# Engineering an antibody Fv against an mRNA interferase

The target was an mRNA interferase from Candidatus Nomurabacteria.

Target sequence: MLQKDIYWANLNPTKGKEQKGKRPVVIISGNTMNRNLGVFIICPISSKIKNYAGCVKLEKNKTNNLTENSEIITFQIRTIAKERMIKKIGEITEEQLKEIFYSLNEVLYY

Starting Fv, numbered sequentially along each chain: VH: EVKLVESGPELKKPGETVKISCKASGFTSNAFPMNWVKQAPGKGLKWMGWISLETGEPTYADDFKGRFAFSLETSASTAYLQINNLKNEDTATYFCARGDSSRGALAYWGQGTTLTVSS VL: DIVMTQAPATLSVTPGDRVSLSCRASQSVLHFLYWYQQKSHESPRLLLKYGEIKISGIPSRFSGSGSGSDFTLTINSVEPEDVGMYYCQNFMRGLMTFGGGTKLEIK

Predicted starting complex, target first:
Amino acid sequence: MLQKDIYWANLNPTKGKEQKGKRPVVIISGNTMNRNLGVFIICPISSKIKNYAGCVKLEKNKTNNLTENSEIITFQIRTIAKERMIKKIGEITEEQLKEIFYSLNEVLYY
Amino acid sequence: EVKLVESGPELKKPGETVKISCKASGFTSNAFPMNWVKQAPGKGLKWMGWISLETGEPTYADDFKGRFAFSLETSASTAYLQINNLKNEDTATYFCARGDSSRGALAYWGQGTTLTVSS
Amino acid sequence: DIVMTQAPATLSVTPGDRVSLSCRASQSVLHFLYWYQQKSHESPRLLLKYGEIKISGIPSRFSGSGSGSDFTLTINSVEPEDVGMYYCQNFMRGLMTFGGGTKLEIK
């Protein structure tokens, strides 16, 4: 499980407006953490495009292997246990990873 | 289709008032404020401020605190820029603009409203 | 307020040239820097966000670099349709400032 990987993950249980259910997630944590801690920092992916601040568009393609055009919800960043990961779907590009970091920082600094 | 459509050109005299409209259509969210940007003839872009489409709360850049007022139609689909006590230096094109997924990145622009203030 | 300084003020080039436009901020804007193109009698067009992330539909010849207070827009091979004004803009703590612009023209 590497940085930029997209996995199916089980995010339940959740509360309130948190993203829930089985859904794609992208791993944003660095690979030193990924190899050593048994947890990952992720952002959930949703096919329900809302275009809120902090949402990064992700068009389906052969690299990410998504079935629908989606968005990465950076402000719903969370740490999840390795055991929540079900299977790898695909991956994002380095440029998309940078966009996630910049978008999250914009939300945090605003 | 996402777009911003501004009201037509205005010809005014000093001391008068103008109200410029910007109608938004095709947007899926009101999370991004409507910005106003001034461009005097032959000059650069100058940010005037923005109005929250969620709350109607305006923020003005320092140079635009005074004679300038931002407002919204009740439905928040139309934003307004009002300029009171018009001066010759108010002669400019006025753009409305807003973001999509980023508040700092003005992804959508109106066509601009040309205001001429002359005696 | 953050002052944005663009250089050069005017850039006269031949089609095919590689050009670089400078944008400097009076204090760090981190990565919150945005580039626009404005052709004659048109509205501005967003080219890049966060200093380097290209907007969908923008030609591959446009690229951006920099962070903090020193940013560059590069056009790798200028096309005649690239003529116009180029503005940088920061977004810090809810406030925006545009640079004075660089005019790109063909010799």

All structures and effects described here are a model's predictions, plausible but untested by experiment.

## The VH CDR3 loop

The first mutant had glutamine in place of VH Ser102, which hydrogen-bonded to target Glu106. The substitution was predicted to destabilize the complex. Glutamine only grazed Glu106, and VH Arg103 lost its packing against target Tyr110. The longer side chain probably could not position its polar group as serine had.

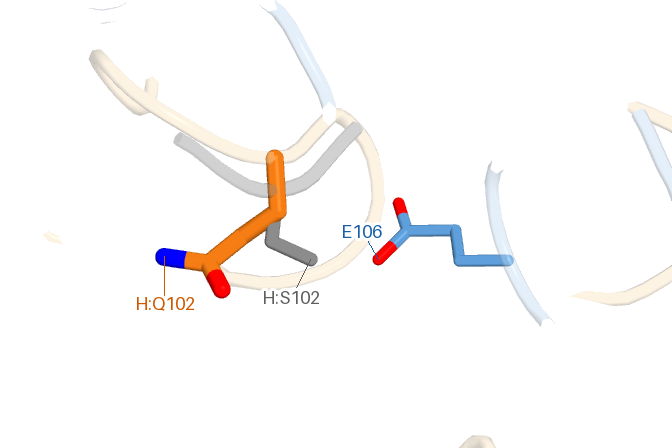
Glutamine in place of VH Ser102 near target Glu106, with the old side chain gray, the new one orange and the target blue. In every panel, a dashed line is a polar contact in that particular model; the text follows the consensus of the predictions, so the two can differ.

Next came tyrosine in place of VH Ser101, which only skimmed the target from Asn51 to Cys55. This mutant was expected to enhance affinity and became the current lead. Tyrosine lay against target Asn51, Cys55, Val56, Lys57 and Glu71, hydrogen-bonded to Glu71, and paired its backbone with that of Asn51. The ring apparently covered surface beyond serine's reach, outweighing the loss of a salt bridge between VH Asp100 and target Lys57.

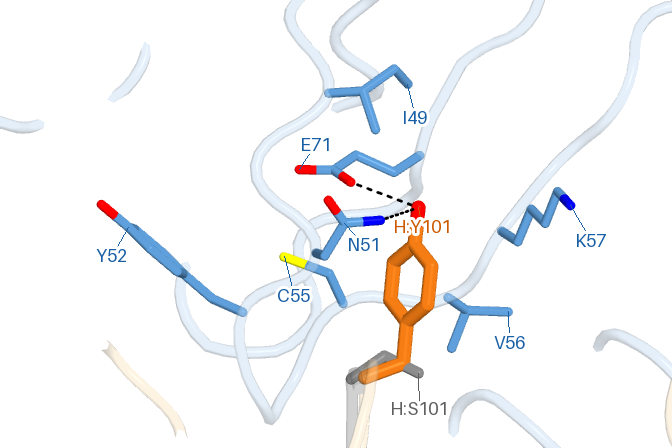
Tyrosine in place of VH Ser101, with target Asn51, Cys55, Val56, Lys57 and Glu71.

## VL and the target helix

Leucine was tried in place of VL Phe32, whose ring rested on target Asn105, Glu106 and Tyr109. The substitution was predicted to be harmless but offered no gain, and it was not kept. Leucine packed only against Glu106. New contacts to that glutamate from VL Tyr34 and VL Phe91 may have offset the losses.

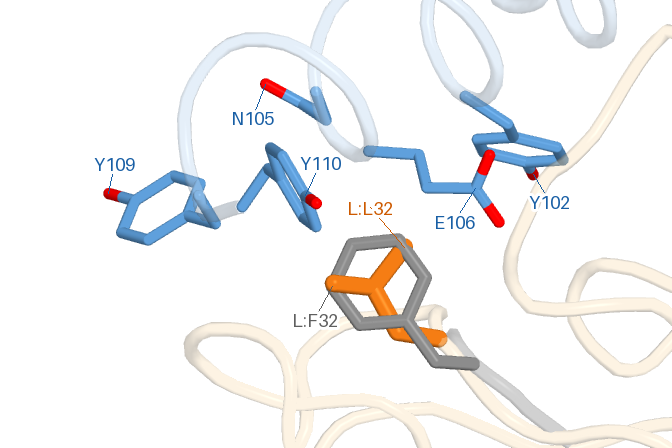
Leucine in place of VL Phe32, with target Asn105, Glu106 and Tyr109.

One mutant combined valine in place of VH Tyr101, leucine in place of VL Tyr34, valine in place of VL Ile53 and arginine in place of VL Phe91. On the target, the old residues had respectively covered the Cys55 patch, grazed Glu106, met Glu99 and Tyr102, and rested on Tyr110. By the model, this mutant was far less likely to bind. It could not be placed reliably on the target, so no contacts explained the result and no single substitution could be blamed.

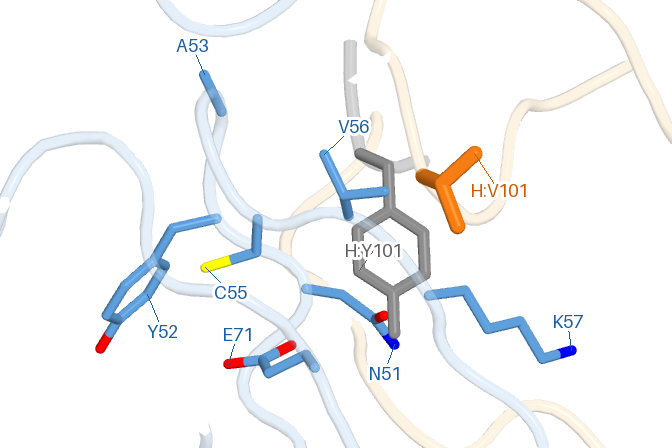
Valine in place of VH Tyr101, with target Asn51, Cys55, Lys57 and Glu71.

Alanine was then put in place of VL Tyr50, which lay against target Tyr102 and Glu106 and hydrogen-bonded to the latter. The mutant came out far behind the current lead in the prediction. Alanine retained only the Tyr102 contact, and VH Tyr101 lost some of its hold on target Asn51 and Glu71. The ring probably helped seat the whole Fv.

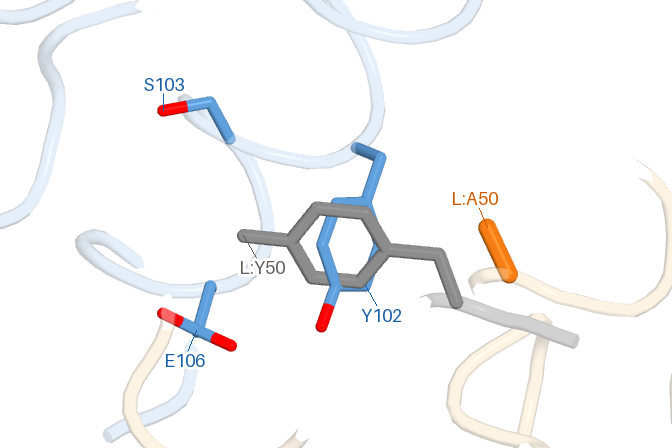
Alanine in place of VL Tyr50, with target Tyr102, Ser103 and Glu106.

## VH CDR1 and the two CDR3 loops

Another mutant carried threonine in place of VH Ser29, glycine in place of VH Ser102, serine in place of VH Gly104 and leucine in place of VL Gly94. VH Ser102 had hydrogen-bonded to target Glu106. The others had touched the target lightly, VH Ser29 at Lys50 and Tyr52, VH Gly104 at Glu106 and VL Gly94 at Tyr110. Together the substitutions were expected to reduce affinity. VH Ser104 supplied hydrogen bonds to Glu106 as VH Gly102 let go, and VL Leu94 packed against Tyr110. However, VH Ala31 and VH Phe32 came away from target Tyr52, which may have cost more than was gained.

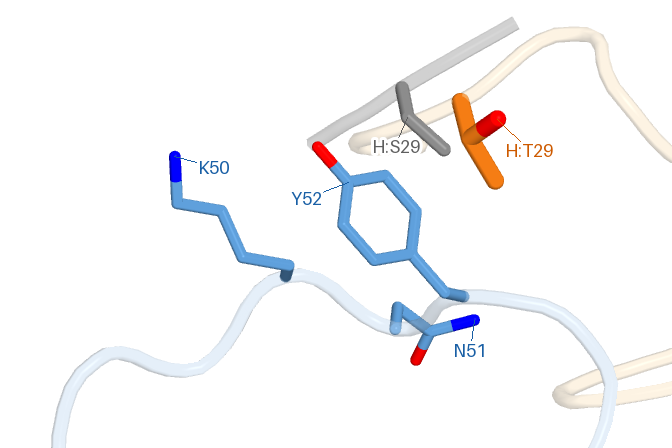
Threonine in place of VH Ser29, with target Lys50, Asn51 and Tyr52.

The next combination was alanine in place of VH Gly99, serine in place of VH Tyr101, aspartate in place of VL Glu52 and glutamine in place of VL Met92. The tyrosine had covered the target's Cys55 patch and the glutamate had engaged target Lys98 and Tyr102, while the other two had no stable contact. The set was predicted to be harmful. Aspartate preserved the glutamate's interactions, glutamine hydrogen-bonded to target Tyr110 and alanine added no contact. Serine hardly reached the patch, making the missing ring a likely cause, though it was not tested alone here.

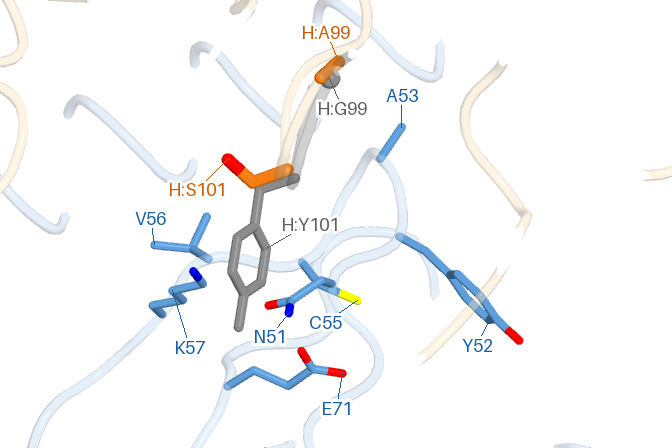
Serine in place of VH Tyr101 and alanine in place of VH Gly99, with target Asn51, Cys55, Lys57 and Glu71.

Threonine in place of VH Ser29 was then joined by serine in place of VH Ala31, isoleucine in place of VH Phe32 and glycine in place of VL Arg93. In the target loop, VH Ser29 had grazed Lys50 and Tyr52, VH Ala31 had met Tyr52, and VH Phe32 had spanned Asn51 to Ala53. The arginine had no lasting contact. This mutant was predicted to stabilize the complex and became the current lead, with all its substitutions carried forward.

VH Thr29 now packed against Asn51 and Tyr52, while VH Ile32 kept only Ala53, VH Ser31 touched lightly and VL Gly93 remained free. VH Tyr101 gained a backbone hydrogen bond with target Gly54, and VL Tyr34 took over from VL Tyr50 in bonding to target Glu106. The loops may have settled into a better fit, but no one substitution could be credited.

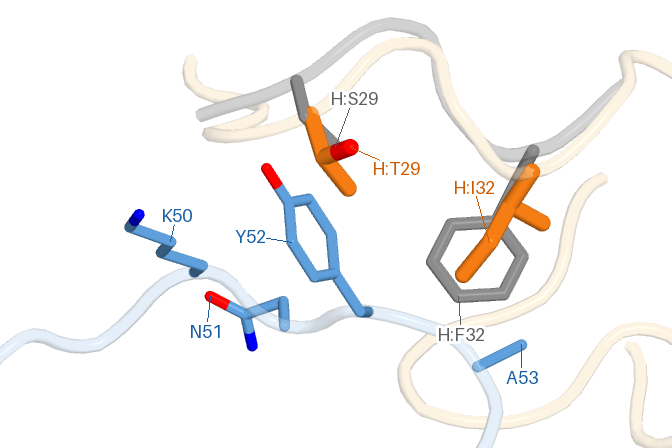
Isoleucine in place of VH Phe32 and threonine in place of VH Ser29, with target Lys50 to Ala53.

Threonine was next tried in place of VH Ser31, which brushed target Tyr52 and Ala53. Predicted affinity was essentially unchanged, and serine stayed. Threonine packed against Tyr52, but the extra methyl group seemed to contribute little.

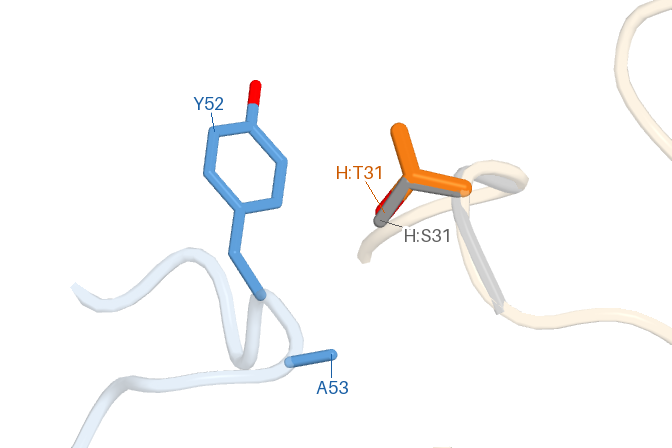
Threonine in place of VH Ser31, with target Tyr52 and Ala53.

## The VL aromatics around target Glu106

Tyrosine was put in place of VL Phe91, which rested on target Glu106 and Tyr110. The mutant came out level in the prediction and was not adopted. Both contacts persisted, although VH Gly104 lost its backbone hydrogen bond to Glu106. Either ring apparently served.

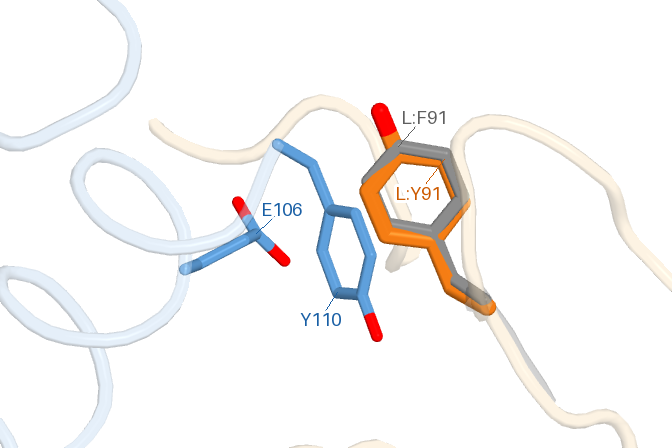
Tyrosine in place of VL Phe91, with target Glu106 and Tyr110.

The following mutant had phenylalanine in place of VL Tyr50, which now lay across target Tyr102, Ser103 and Glu106. This was predicted to be harmless, and the current lead stood. Phenylalanine made the same contacts, suggesting that the hydroxyl was dispensable in this background.

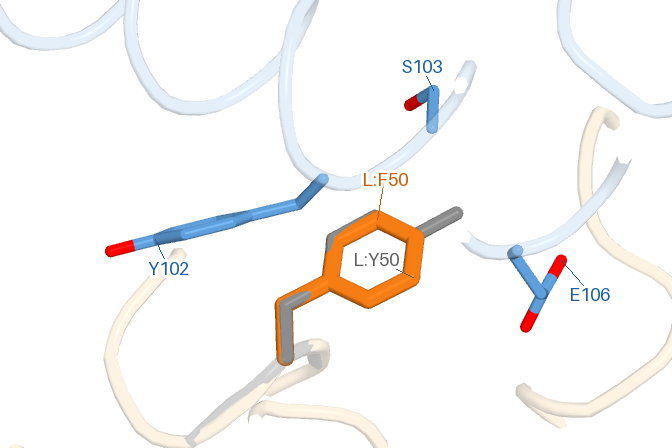
Phenylalanine in place of VL Tyr50, with target Tyr102, Ser103 and Glu106.

Aspartate in place of VL Tyr50 altered the same contact with the target helix. It was expected to reduce affinity sharply. Aspartate packed only against target Tyr102, and both VH Gly104 and VL Tyr34 lost hydrogen bonds to target Glu106. As with alanine, losing the ring was the probable cause, perhaps compounded by a negative charge beside the glutamate.

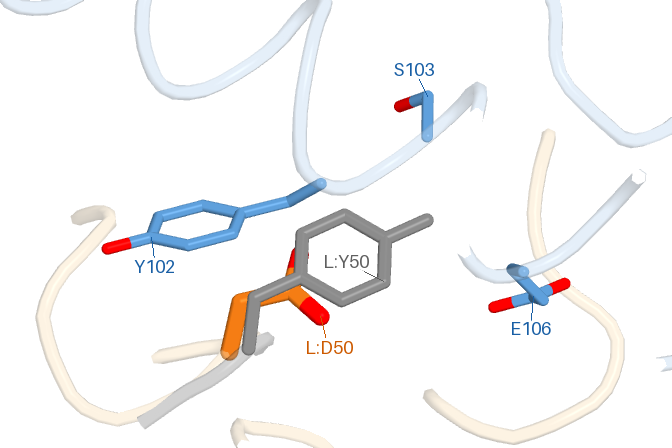
Aspartate in place of VL Tyr50, with target Tyr102, Ser103 and Glu106.

## Across the target loop and helix

A further mutant had tyrosine in place of VH Thr28, glutamate in place of VH Thr29, tryptophan in place of VH Tyr101 and arginine in place of VL Tyr34. On the target, the threonines had held Lys50 to Tyr52, VH Tyr101 had hydrogen-bonded to Asn51, Gly54 and Glu71, and VL Tyr34 to Glu106. The combination was predicted to destabilize the complex greatly.

VH Tyr28 made only glancing contact, while VH Glu29 packed along the loop. Tryptophan packed broadly but formed none of tyrosine's hydrogen bonds. Arginine made a salt bridge to Glu106, yet the backbones of VH Arg103 and VH Gly104 released that residue. The new contacts probably could not repay the lost hydrogen bonds, though individual effects were unresolved.

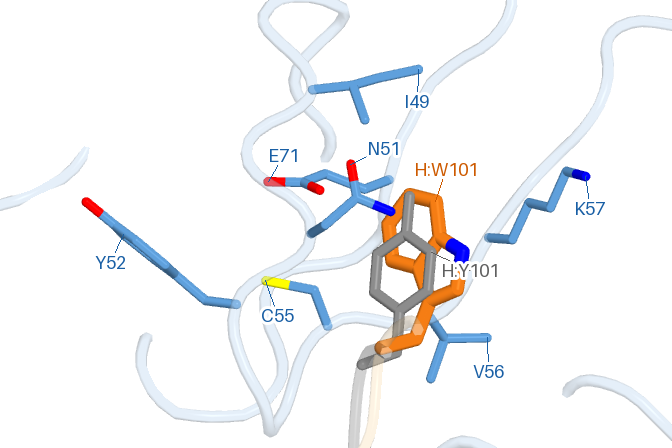
Tryptophan in place of VH Tyr101, with target Ile49, Asn51, Cys55, Lys57 and Glu71.

Serine in place of VH Thr29 was combined with aspartate in place of VH Ser31, aspartate in place of VH Glu54 and glycine in place of VL Leu30. VH Thr29 had met target Asn51 and Tyr52, VH Ser31 had brushed the same loop, VH Glu54 had no stable partner, and VL Leu30 had rested on target Tyr109. By the model, the mutant was about as likely to bind as the current lead, which was retained. VH Ser29 kept Tyr52, and VH Asp31 packed there too while hydrogen-bonding to the target's Ala53 backbone. The other two made no lasting contact, so gains and losses may have balanced.

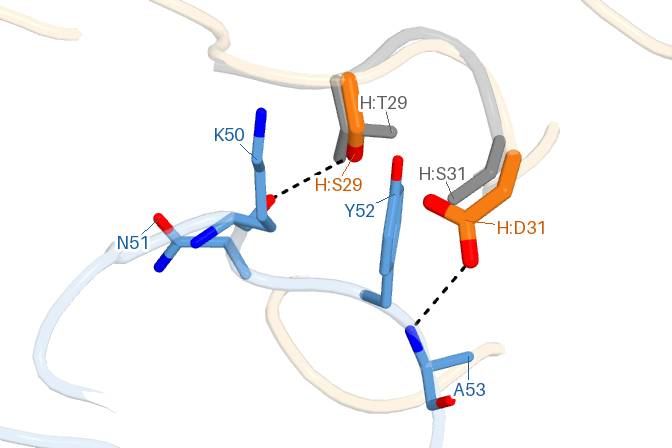
Serine in place of VH Thr29 and aspartate in place of VH Ser31, with target Lys50 to Ala53.

Threonine was then tested in place of VL Tyr34, a hydrogen-bond partner of target Glu106. The substitution was predicted to be neutral and was not kept. Threonine made no steady contact, but VL Tyr50 resumed bonding to Glu106, suggesting that the two tyrosines could share this role.

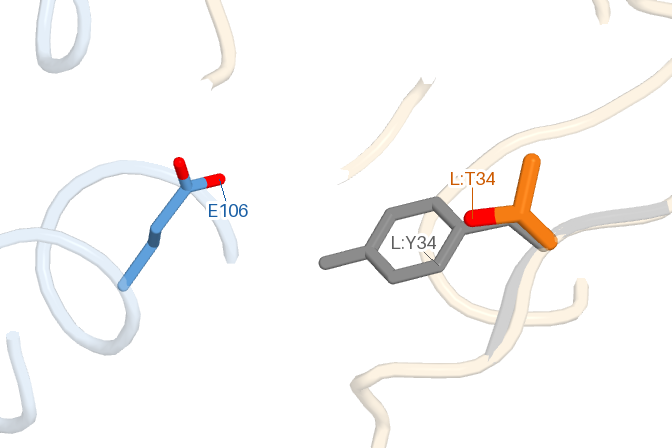
Threonine in place of VL Tyr34, with target Glu106.

Another mutant brought together serine in place of VH Thr29, serine in place of VH Tyr101, phenylalanine in place of VH Arg103 and isoleucine in place of VL Leu95. On the target, threonine had met Asn51 and Tyr52, tyrosine had covered the Cys55 patch, and arginine had contacted Ala53, Glu106 and Tyr110. Leucine had no stable contact. In the prediction, this mutant fell far behind. Phenylalanine reproduced arginine's contacts, VH Ser29 hydrogen-bonded to the target loop and isoleucine stayed free. VH Ser101 kept only target Gly54 and Cys55, which again implicated the lost tyrosine without isolating it.

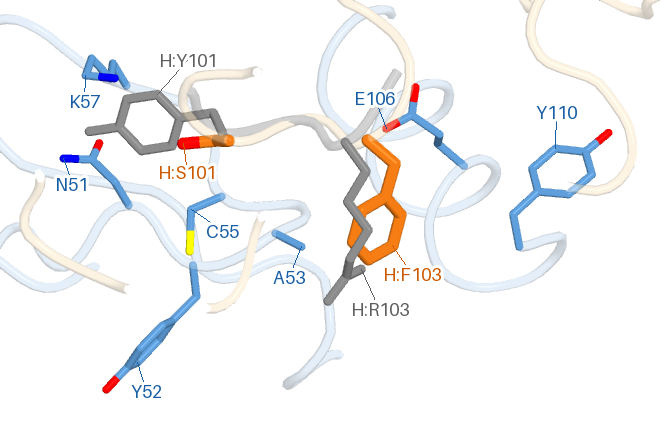
Serine in place of VH Tyr101 and phenylalanine in place of VH Arg103, with target Ala53, Cys55, Glu106 and Tyr110.

Valine in place of VH Tyr101 was also tried with threonine in place of VH Ala105, isoleucine in place of VL Tyr50 and leucine in place of VL Ile53. VH Tyr101 had occupied the target's Cys55 patch and VH Ala105 had grazed target Glu106. The two VL residues had together covered target Glu99, Tyr102, Ser103 and Glu106. The combination was predicted to be very harmful, and the model found no dependable binding arrangement. Removing both tyrosines was a plausible cause, but there were no reliable contacts to confirm it.

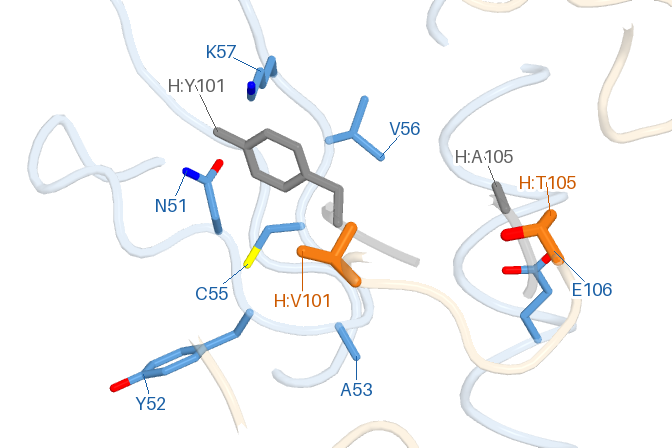
Valine in place of VH Tyr101 and threonine in place of VH Ala105, with target Asn51, Cys55, Lys57 and Glu106.

## The whole interface

The best design had tyrosine in place of VH Ser101, threonine in place of VH Ser29, serine in place of VH Ala31, isoleucine in place of VH Phe32 and glycine in place of VL Arg93. It came out far ahead of the starting Fv in the prediction, with a confidently modelled interface.

Its sequence was: VH: EVKLVESGPELKKPGETVKISCKASGFTTNSIPMNWVKQAPGKGLKWMGWISLETGEPTYADDFKGRFAFSLETSASTAYLQINNLKNEDTATYFCARGDYSRGALAYWGQGTTLTVSS VL: DIVMTQAPATLSVTPGDRVSLSCRASQSVLHFLYWYQQKSHESPRLLLKYGEIKISGIPSRFSGSGSGSDFTLTINSVEPEDVGMYYCQNFMGGLMTFGGGTKLEIK

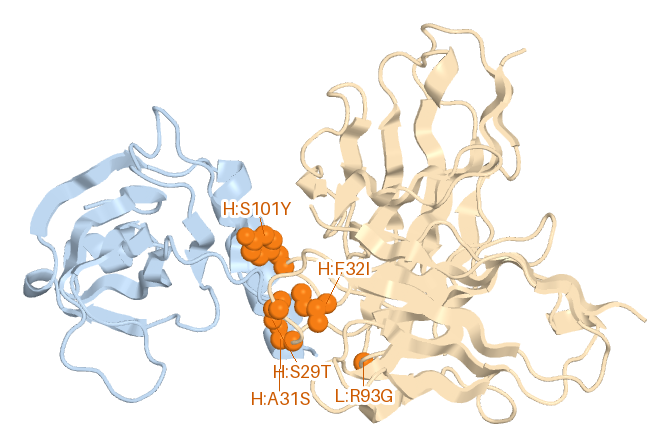
The whole final complex, with the target pale blue, the Fv pale orange and the side chains that differ from the start as orange spheres.

The predictions favored an aromatic anchor on each of two target surfaces. At VH position 101 they preferred tyrosine, which combined packing around target Cys55 with hydrogen bonds to target Asn51, Gly54 and Glu71. At VL position 50, either tyrosine or phenylalanine suited the target helix. They also favored serine at VH position 102, within a network of side-chain and backbone hydrogen bonds to target Glu106.

The model tolerated the single substitutions tried at VH position 31 and VL positions 32, 34 and 91. It argued against alanine or aspartate at VL position 50, glutamine at VH position 102, and every combination that gave up VH Tyr101, even when new packing or a salt bridge appeared in return.